User: My target is a bacterial acylphosphatase, a small enzyme that hydrolyses acyl phosphates.

Target sequence: MSETRYFRVSGTVQGVGFRVATQQTARRLSLAGWVRNRADGDVELVAAGKPRALDELTDWLHAGPAAARVTHVAVETGAPASSPDLADPFAVI

Starting minibinder, 67 residues: SSAEYYLERIERFFELFKKEMVRQFKEGVDPAEFKGYVDDFLDDINQNFHYALEAYRRELEELEENQ

Here is the predicted structure of the unmutated complex.
Amino acid sequence: MSETRYFRVSGTVQGVGFRVATQQTARRLSLAGWVRNRADGDVELVAAGKPRALDELTDWLHAGPAAARVTHVAVETGAPASSPDLADPFAVI
Amino acid sequence: SSAEYYLERIERFFELFKKEMVRQFKEGVDPAEFKGYVDDFLDDINQNFHYALEAYRRELEELEENQ
């Protein structure tokens, strides 16, 4: 069973290795998808795979890598309209 | 200005980068992980320079329209 989730992560999350750490974590969890920066300073991602792996990713995103300071994680089911195709393995874009 | 906003963000990125590099060197960072972090940092810088340039271009267009 595979599920797709969209995440938007706010805080001190750009310039701190967030995207590469997210990729490493998602690949360890066997999740497909992508992560990218937003112009407003947030990081956004789509991940797809087993619900348990997505739950683990969700928990990890609230902390992020050591240099990050995460203030909010928004989660939605599915992917935004017109979003990039899911990458396997999970990719930074 | 909007361009200045992105340039100030870039300045903060360098402050965070220096702090994190000192931490990683003290902990004995794996070179492959270090390179990944640096590449991601440089890409963040590049993206925000592009945001700054687009903001500046938009300001010039607005000045031209108001003449």

Where does the binder sit?

Model: Two of its helices cover the target's Gln14 to Gly17 loop, the helix carrying Arg19 and Val20, and the stretch from Asn37 to Asp40, with Ala66 and Ala67 nearby. All structures and binding effects here are computed, not measured. Mutations refer to the binder, and each step is compared with the incumbent, the best design so far.

User: Before I order R9Y/F13I/E20Y, does it hurt binding?

Model: Yes, predicted binding suffers badly. In the starting binder, Arg9 hydrogen-bonds to the backbone of target Ala39, Phe13 lies against target Gln14 and Gly15, and Glu20 rests on target Ala67. The variant cannot be placed reliably, so it is unclear which replacement matters most.

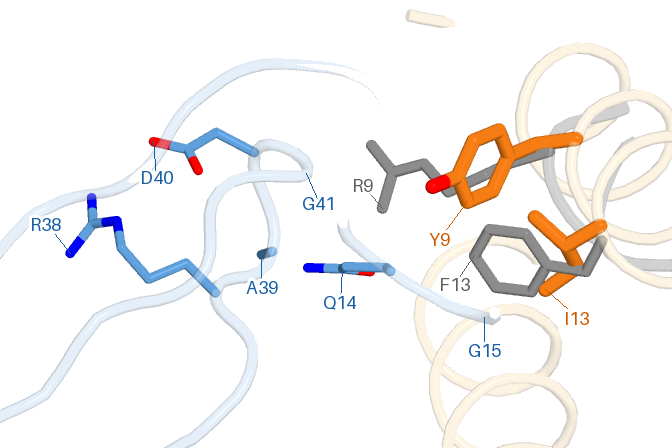
R9Y and F13I near target Gln14, Gly15 and Ala39, with old side chains gray, new ones orange and target residues blue. The close-ups each come from a single predicted structure, whose polar contacts are dashed; a bond that most other predictions lack is treated as absent in the text.

User: Would Y5R/R23H/G36S strengthen the grip?

Model: No, modelled binding stays roughly where it was, and the start remains the incumbent. Binder His23 settles against target Ala66, while Arg5 and Ser36 make little or no contact. Binder Tyr6 and Glu20 gain hydrogen bonds to the target backbone, but Tyr37 slips off target Val16, so gains and losses may cancel.

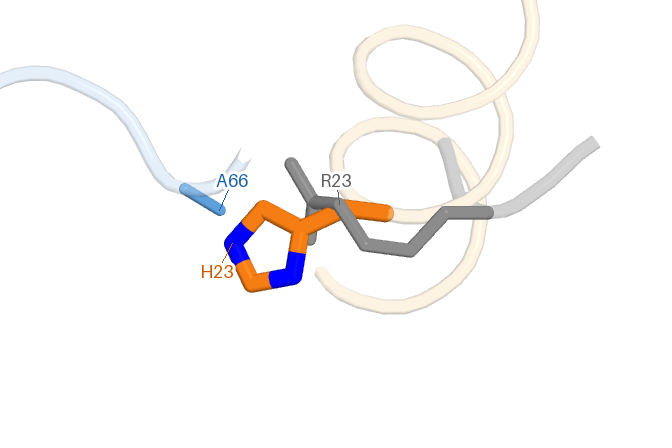
R23H beside target Ala66.

User: Does Y37H/D40N retain less affinity than the incumbent?

Model: Yes, it is predicted to retain less. Binder Tyr37 covers target Val16 and Gly17, where the smaller histidine finds no lasting contact. Binder Asn40 still touches target Val20 but leaves Gly17 and, being neutral, loses the salt bridge to target Arg19. Either mutation could account for the drop.

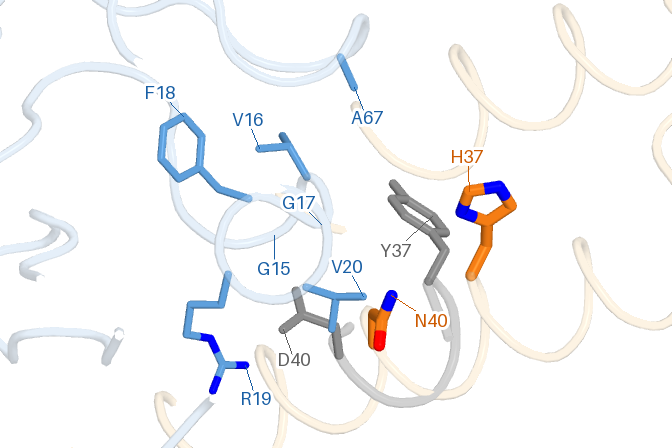
Y37H and D40N near target Val16, Gly17, Arg19 and Val20.

User: Does R9N/G36A/Y37F hurt binding?

Model: Yes, computed binding falls sharply, and no dependable pose emerges. Asparagine may be too short to reach the target Ala39 backbone as binder Arg9 does. However, the binder also gains a methyl near target Val20 and loses its Tyr37 hydroxyl, so the cause is unresolved.

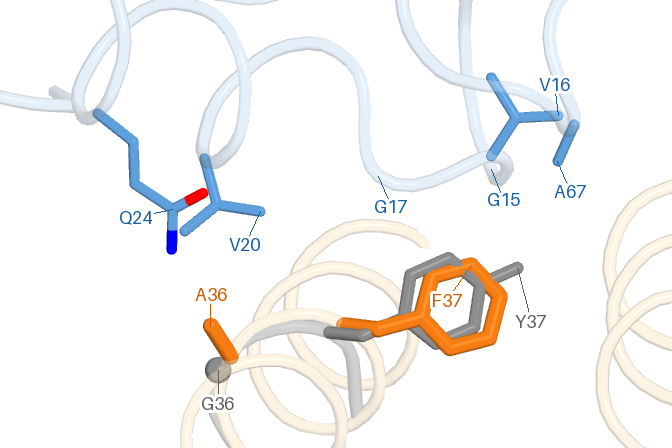
G36A and Y37F near target Val16, Gly17 and Val20.

User: Would Y5L/G36L tighten the binder's hold?

Model: Yes, it strengthens predicted binding and becomes the incumbent. Binder Leu5 gives up tyrosine's faint touch on target Asp40. Leu36 grazes target Val20 and Gln24, and binder Glu33 gains a hydrogen bond to that glutamine. These small changes explain little, though leucine may also steady the second helix better than flexible glycine.

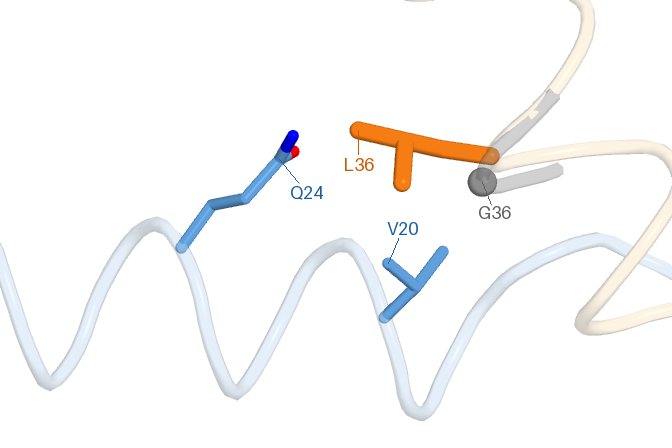
G36L beside target Val20 and Gln24.

User: Does E33Q/Y37Q/D44N keep less affinity than this incumbent?

Model: Yes, far less is predicted. Binder Asn44 keeps aspartate's hydrogen bonds to target Asn37 and the Gly15 backbone, but loses the salt bridge to target Arg19. The charge may therefore matter in itself. Yet binder Gln37 also leaves target Val16 and Gly17, and Gln33 drops the hydrogen bond to target Gln24.

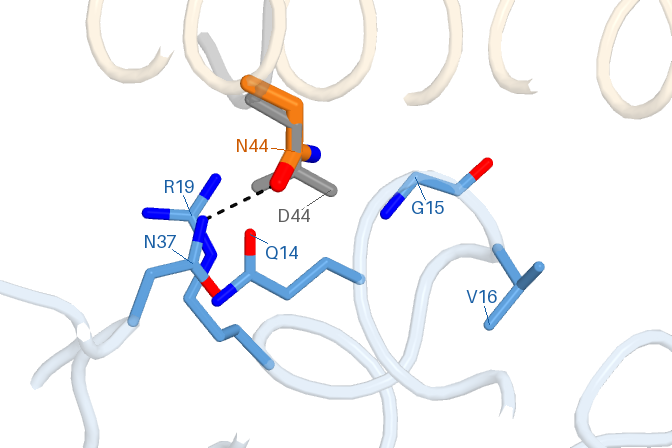
D44N among target Gly15, Arg19 and Asn37.

User: Before L16N/E33N/Y51L goes on the order sheet, does it harm binding?

Model: Yes, binding is expected to suffer. Binder Leu16 fits against target Thr12 and Val16, which polar asparagine only brushes. Leu51 keeps target Ala39 but loses tyrosine's contact with target Arg38. The binder's hydrogen bonds from positions 33 and 48 also disappear, so thinner packing is probably only part of the reason.

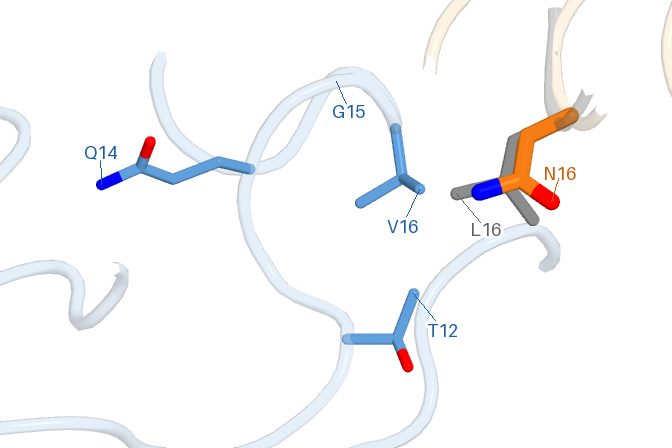
L16N beside target Thr12 and Val16.

User: Would D43W/Q47E improve the grip?

Model: No, it greatly weakens the modelled grip, leaving no trustworthy placement. Binder Asp43 pairs with target Arg19, and Gln47 hydrogen-bonds to target Asn37. Tryptophan trades charge for bulk, while charged glutamate cannot donate a hydrogen bond as glutamine can. Either could upset this polar patch.

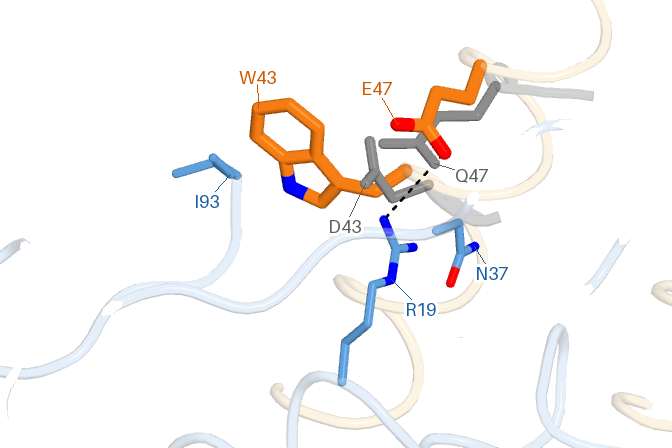
D43W and Q47E near target Arg19, Asn37 and Ile93.

User: Does D44M/Y51R retain less affinity?

Model: Yes, much less by prediction, and its position on the target is uncertain. Methionine cannot reproduce binder Asp44's polar links to target Gly15, Arg19 and Asn37. Arginine at binder position 51 would also replace a ring with a positive charge beside target Arg38, possibly repelling it.

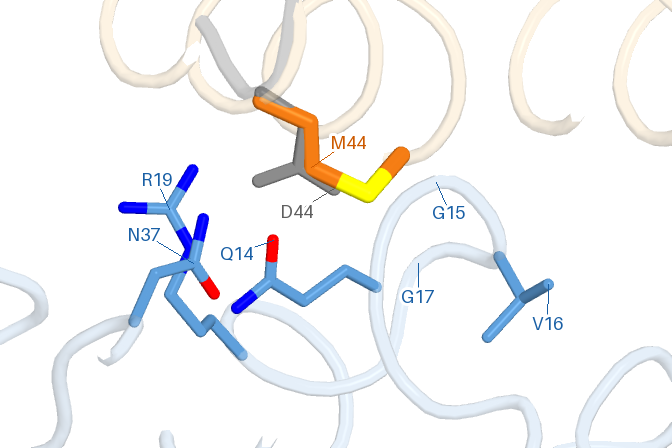
D44M, overlaid on the incumbent's pose, near target Gly15, Arg19 and Asn37.

User: Would ordering Y6L/D44Q cost me binding?

Model: Yes, the predicted loss is large, with no convincing bound arrangement. Binder Tyr6 only skims target Ala39, so suspicion falls on replacing binder Asp44, though this pair cannot prove it. Glutamine is longer and neutral, plausibly a poor fit between target Gly15 and Arg19.

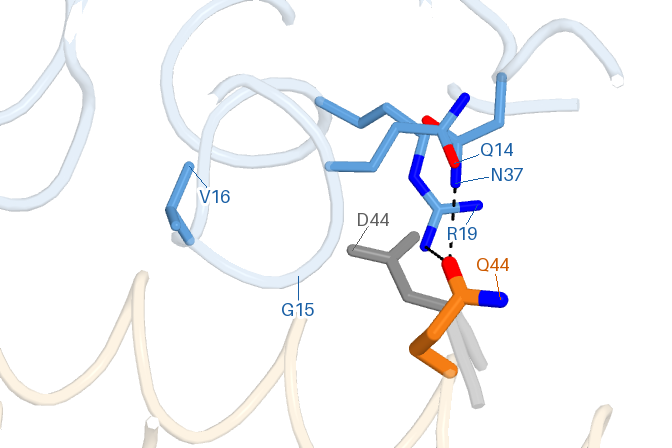
D44Q among target Gly15, Arg19 and Asn37.

User: Would L5W/Q24M/Y51W strengthen the hold?

Model: Yes, computed binding improves, making this the incumbent. Binder Trp5 reaches target Asp40, which leucine does not. Trp51 keeps tyrosine's contacts with target Arg38 and Ala39 and extends to Asn37. Binder Met24 makes no lasting contact, and Glu33 loses its hydrogen bond to target Gln24. The broader rings probably help by covering more surface, but neither can be credited alone.

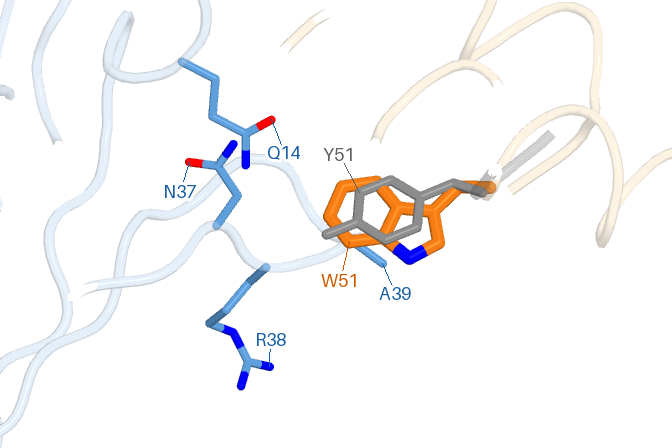
Y51W against target Asn37, Arg38 and Ala39.

User: Does R9T/W51T hold less affinity than that design?

Model: Yes, its expected affinity is far lower, and no pose is reliable. In the incumbent, Arg9 hydrogen-bonds to the backbone of target Ala39 and Asp40, while Trp51 covers target Asn37 to Ala39. Threonine seems too short for either job, and its branching is also less favorable in helices.

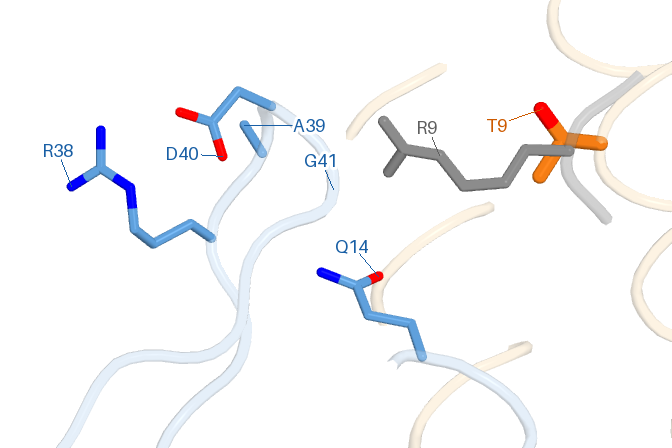
R9T, overlaid on the incumbent's pose, near target Ala39 and Asp40.

User: Before I order Y37D/D44Q, does it damage binding?

Model: Yes, predicted binding suffers severely, without a credible docked structure. Aspartate puts a small charged group where binder Tyr37 covers target Val16 and Gly17, and glutamine removes an acid facing target Arg19. Both variants containing D44Q fare very poorly, which strengthens the suspicion without isolating it.

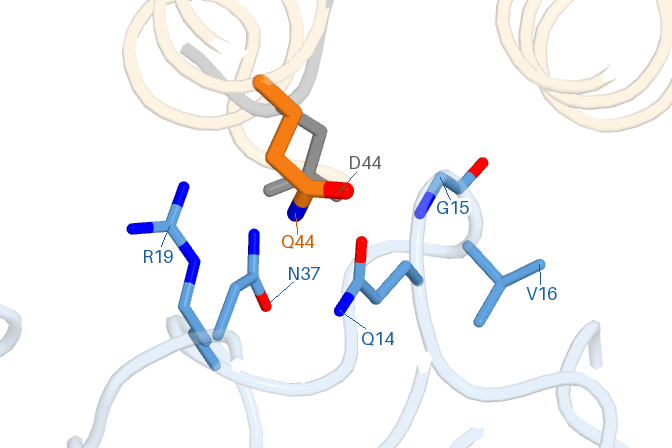
D44Q, overlaid on the incumbent's pose, near target Gly15, Arg19 and Asn37.

User: Would M21A/D40E give a firmer grip?

Model: Yes, modelled binding strengthens, and this becomes the incumbent. Binder Glu40 keeps aspartate's salt bridge to target Arg19 and adds hydrogen bonds to the backbone of target Phe18, Arg19 and Val20. Its extra methylene appears to carry the carboxylate to the start of that helix, where exposed backbone NH groups suit a negative charge. Binder position 21 has no stable contact before or after, so D40E is the likelier contributor.

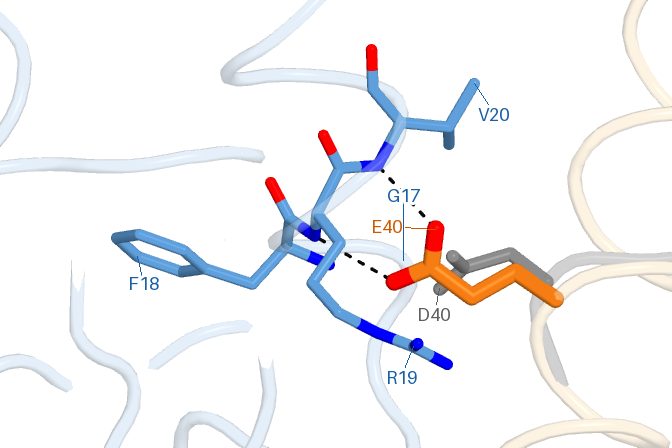
D40E beside target Gly17, Phe18, Arg19 and Val20.

User: Does F13H/L36Y retain less affinity than the incumbent?

Model: Yes, it is predicted to retain much less. Binder His13 still lies on target Gln14 and Gly15, but Tyr36 only grazes target Val20, where the incumbent's Leu36 now packs. Despite new hydrogen bonds elsewhere, binder Asp44 loses its salt bridge and its packing against target Gly15, and Trp5 leaves target Asp40. A more polar ring or added bulk may shift the whole binder.

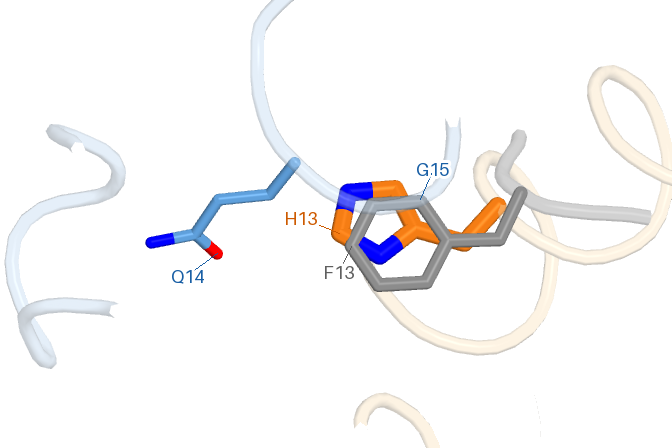
F13H against target Gln14 and Gly15.

User: Does R9K/F13L/R23K hurt binding?

Model: Yes, computed binding drops steeply. Binder Lys9 turns to target Gln14, abandoning arginine's hydrogen bonds to the target's Ala39 and Asp40 backbone. Leu13 scarcely reaches the loop that phenylalanine covers, and Lys23 loses a faint touch on target Ala66. Binder Trp5 and Leu16 lose packing too. Preserving charge and hydrophobicity is apparently not enough when shape changes.

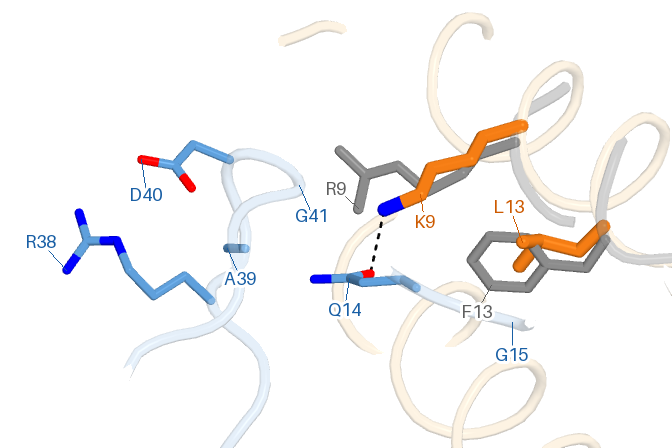
R9K and F13L near target Gln14, Gly15, Ala39 and Asp40.

User: Would Y37F/E40T strengthen the grip?

Model: No, it weakens the predicted grip. Binder Phe37 preserves the packing on target Val16 and Gly17. Thr40 keeps only target Val20, losing glutamate's backbone hydrogen bonds and its salt bridge to target Arg19. That points toward E40T, although the missing tyrosine hydroxyl could contribute.

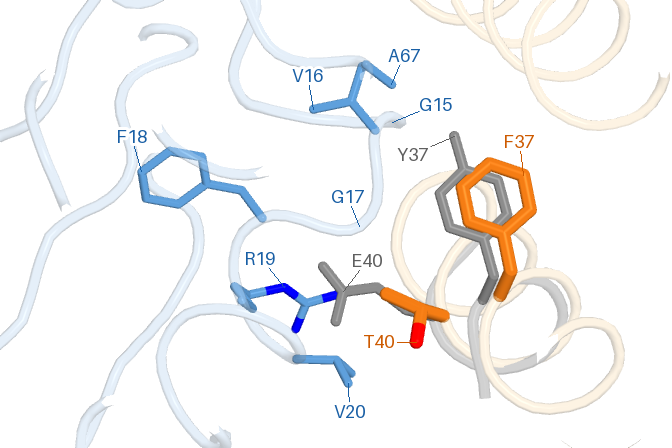
Y37F and E40T near target Val16 through Val20.

User: Which design comes out best overall?

Model: The one carrying Y5W/M21A/Q24M/G36L/D40E/Y51W relative to the start. It is predicted to bind far better, and its interface is modelled with confidence.

Final sequence: SSAEWYLERIERFFELFKKEAVRMFKEGVDPAEFKLYVDEFLDDINQNFHWALEAYRRELEELEENQ

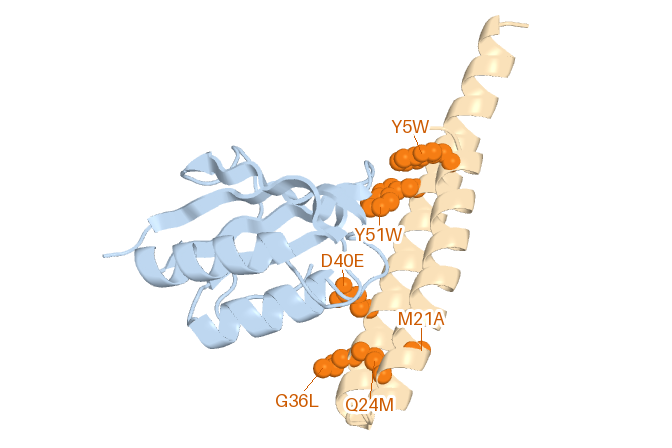
The final complex, with the target pale blue, the binder pale orange and side chains that differ from the start as orange spheres.

User: What does this target want from a binder?

Model: The predictions favor acids at binder positions 40, 43 and 44, gathered around target Arg19. Length seems to matter: glutamate at 40 reaches the backbone at the start of the target helix, while aspartate at 44 links target Gly15, Arg19 and Asn37. Nearby, the amides of binder Gln47 and Asn48 hydrogen-bond to target Asn37 and Gln14, respectively, and binder Arg9 holds the backbone of target Ala39 and Asp40.

Around that polar center, they favor broad rings and leucines. Binder Phe13, Leu16 and Tyr37 cover the target's Gln14 to Gly17 loop, Leu36 meets target Val20, and Trp5 and Trp51 cover the target's Asn37 to Asp40 stretch.

They disfavor designs that neutralize those acids, replace binder Arg9, or put small or more polar side chains at binder positions 13, 16, 37 and 51. Because every step changes several residues together, each single-position preference remains an inference.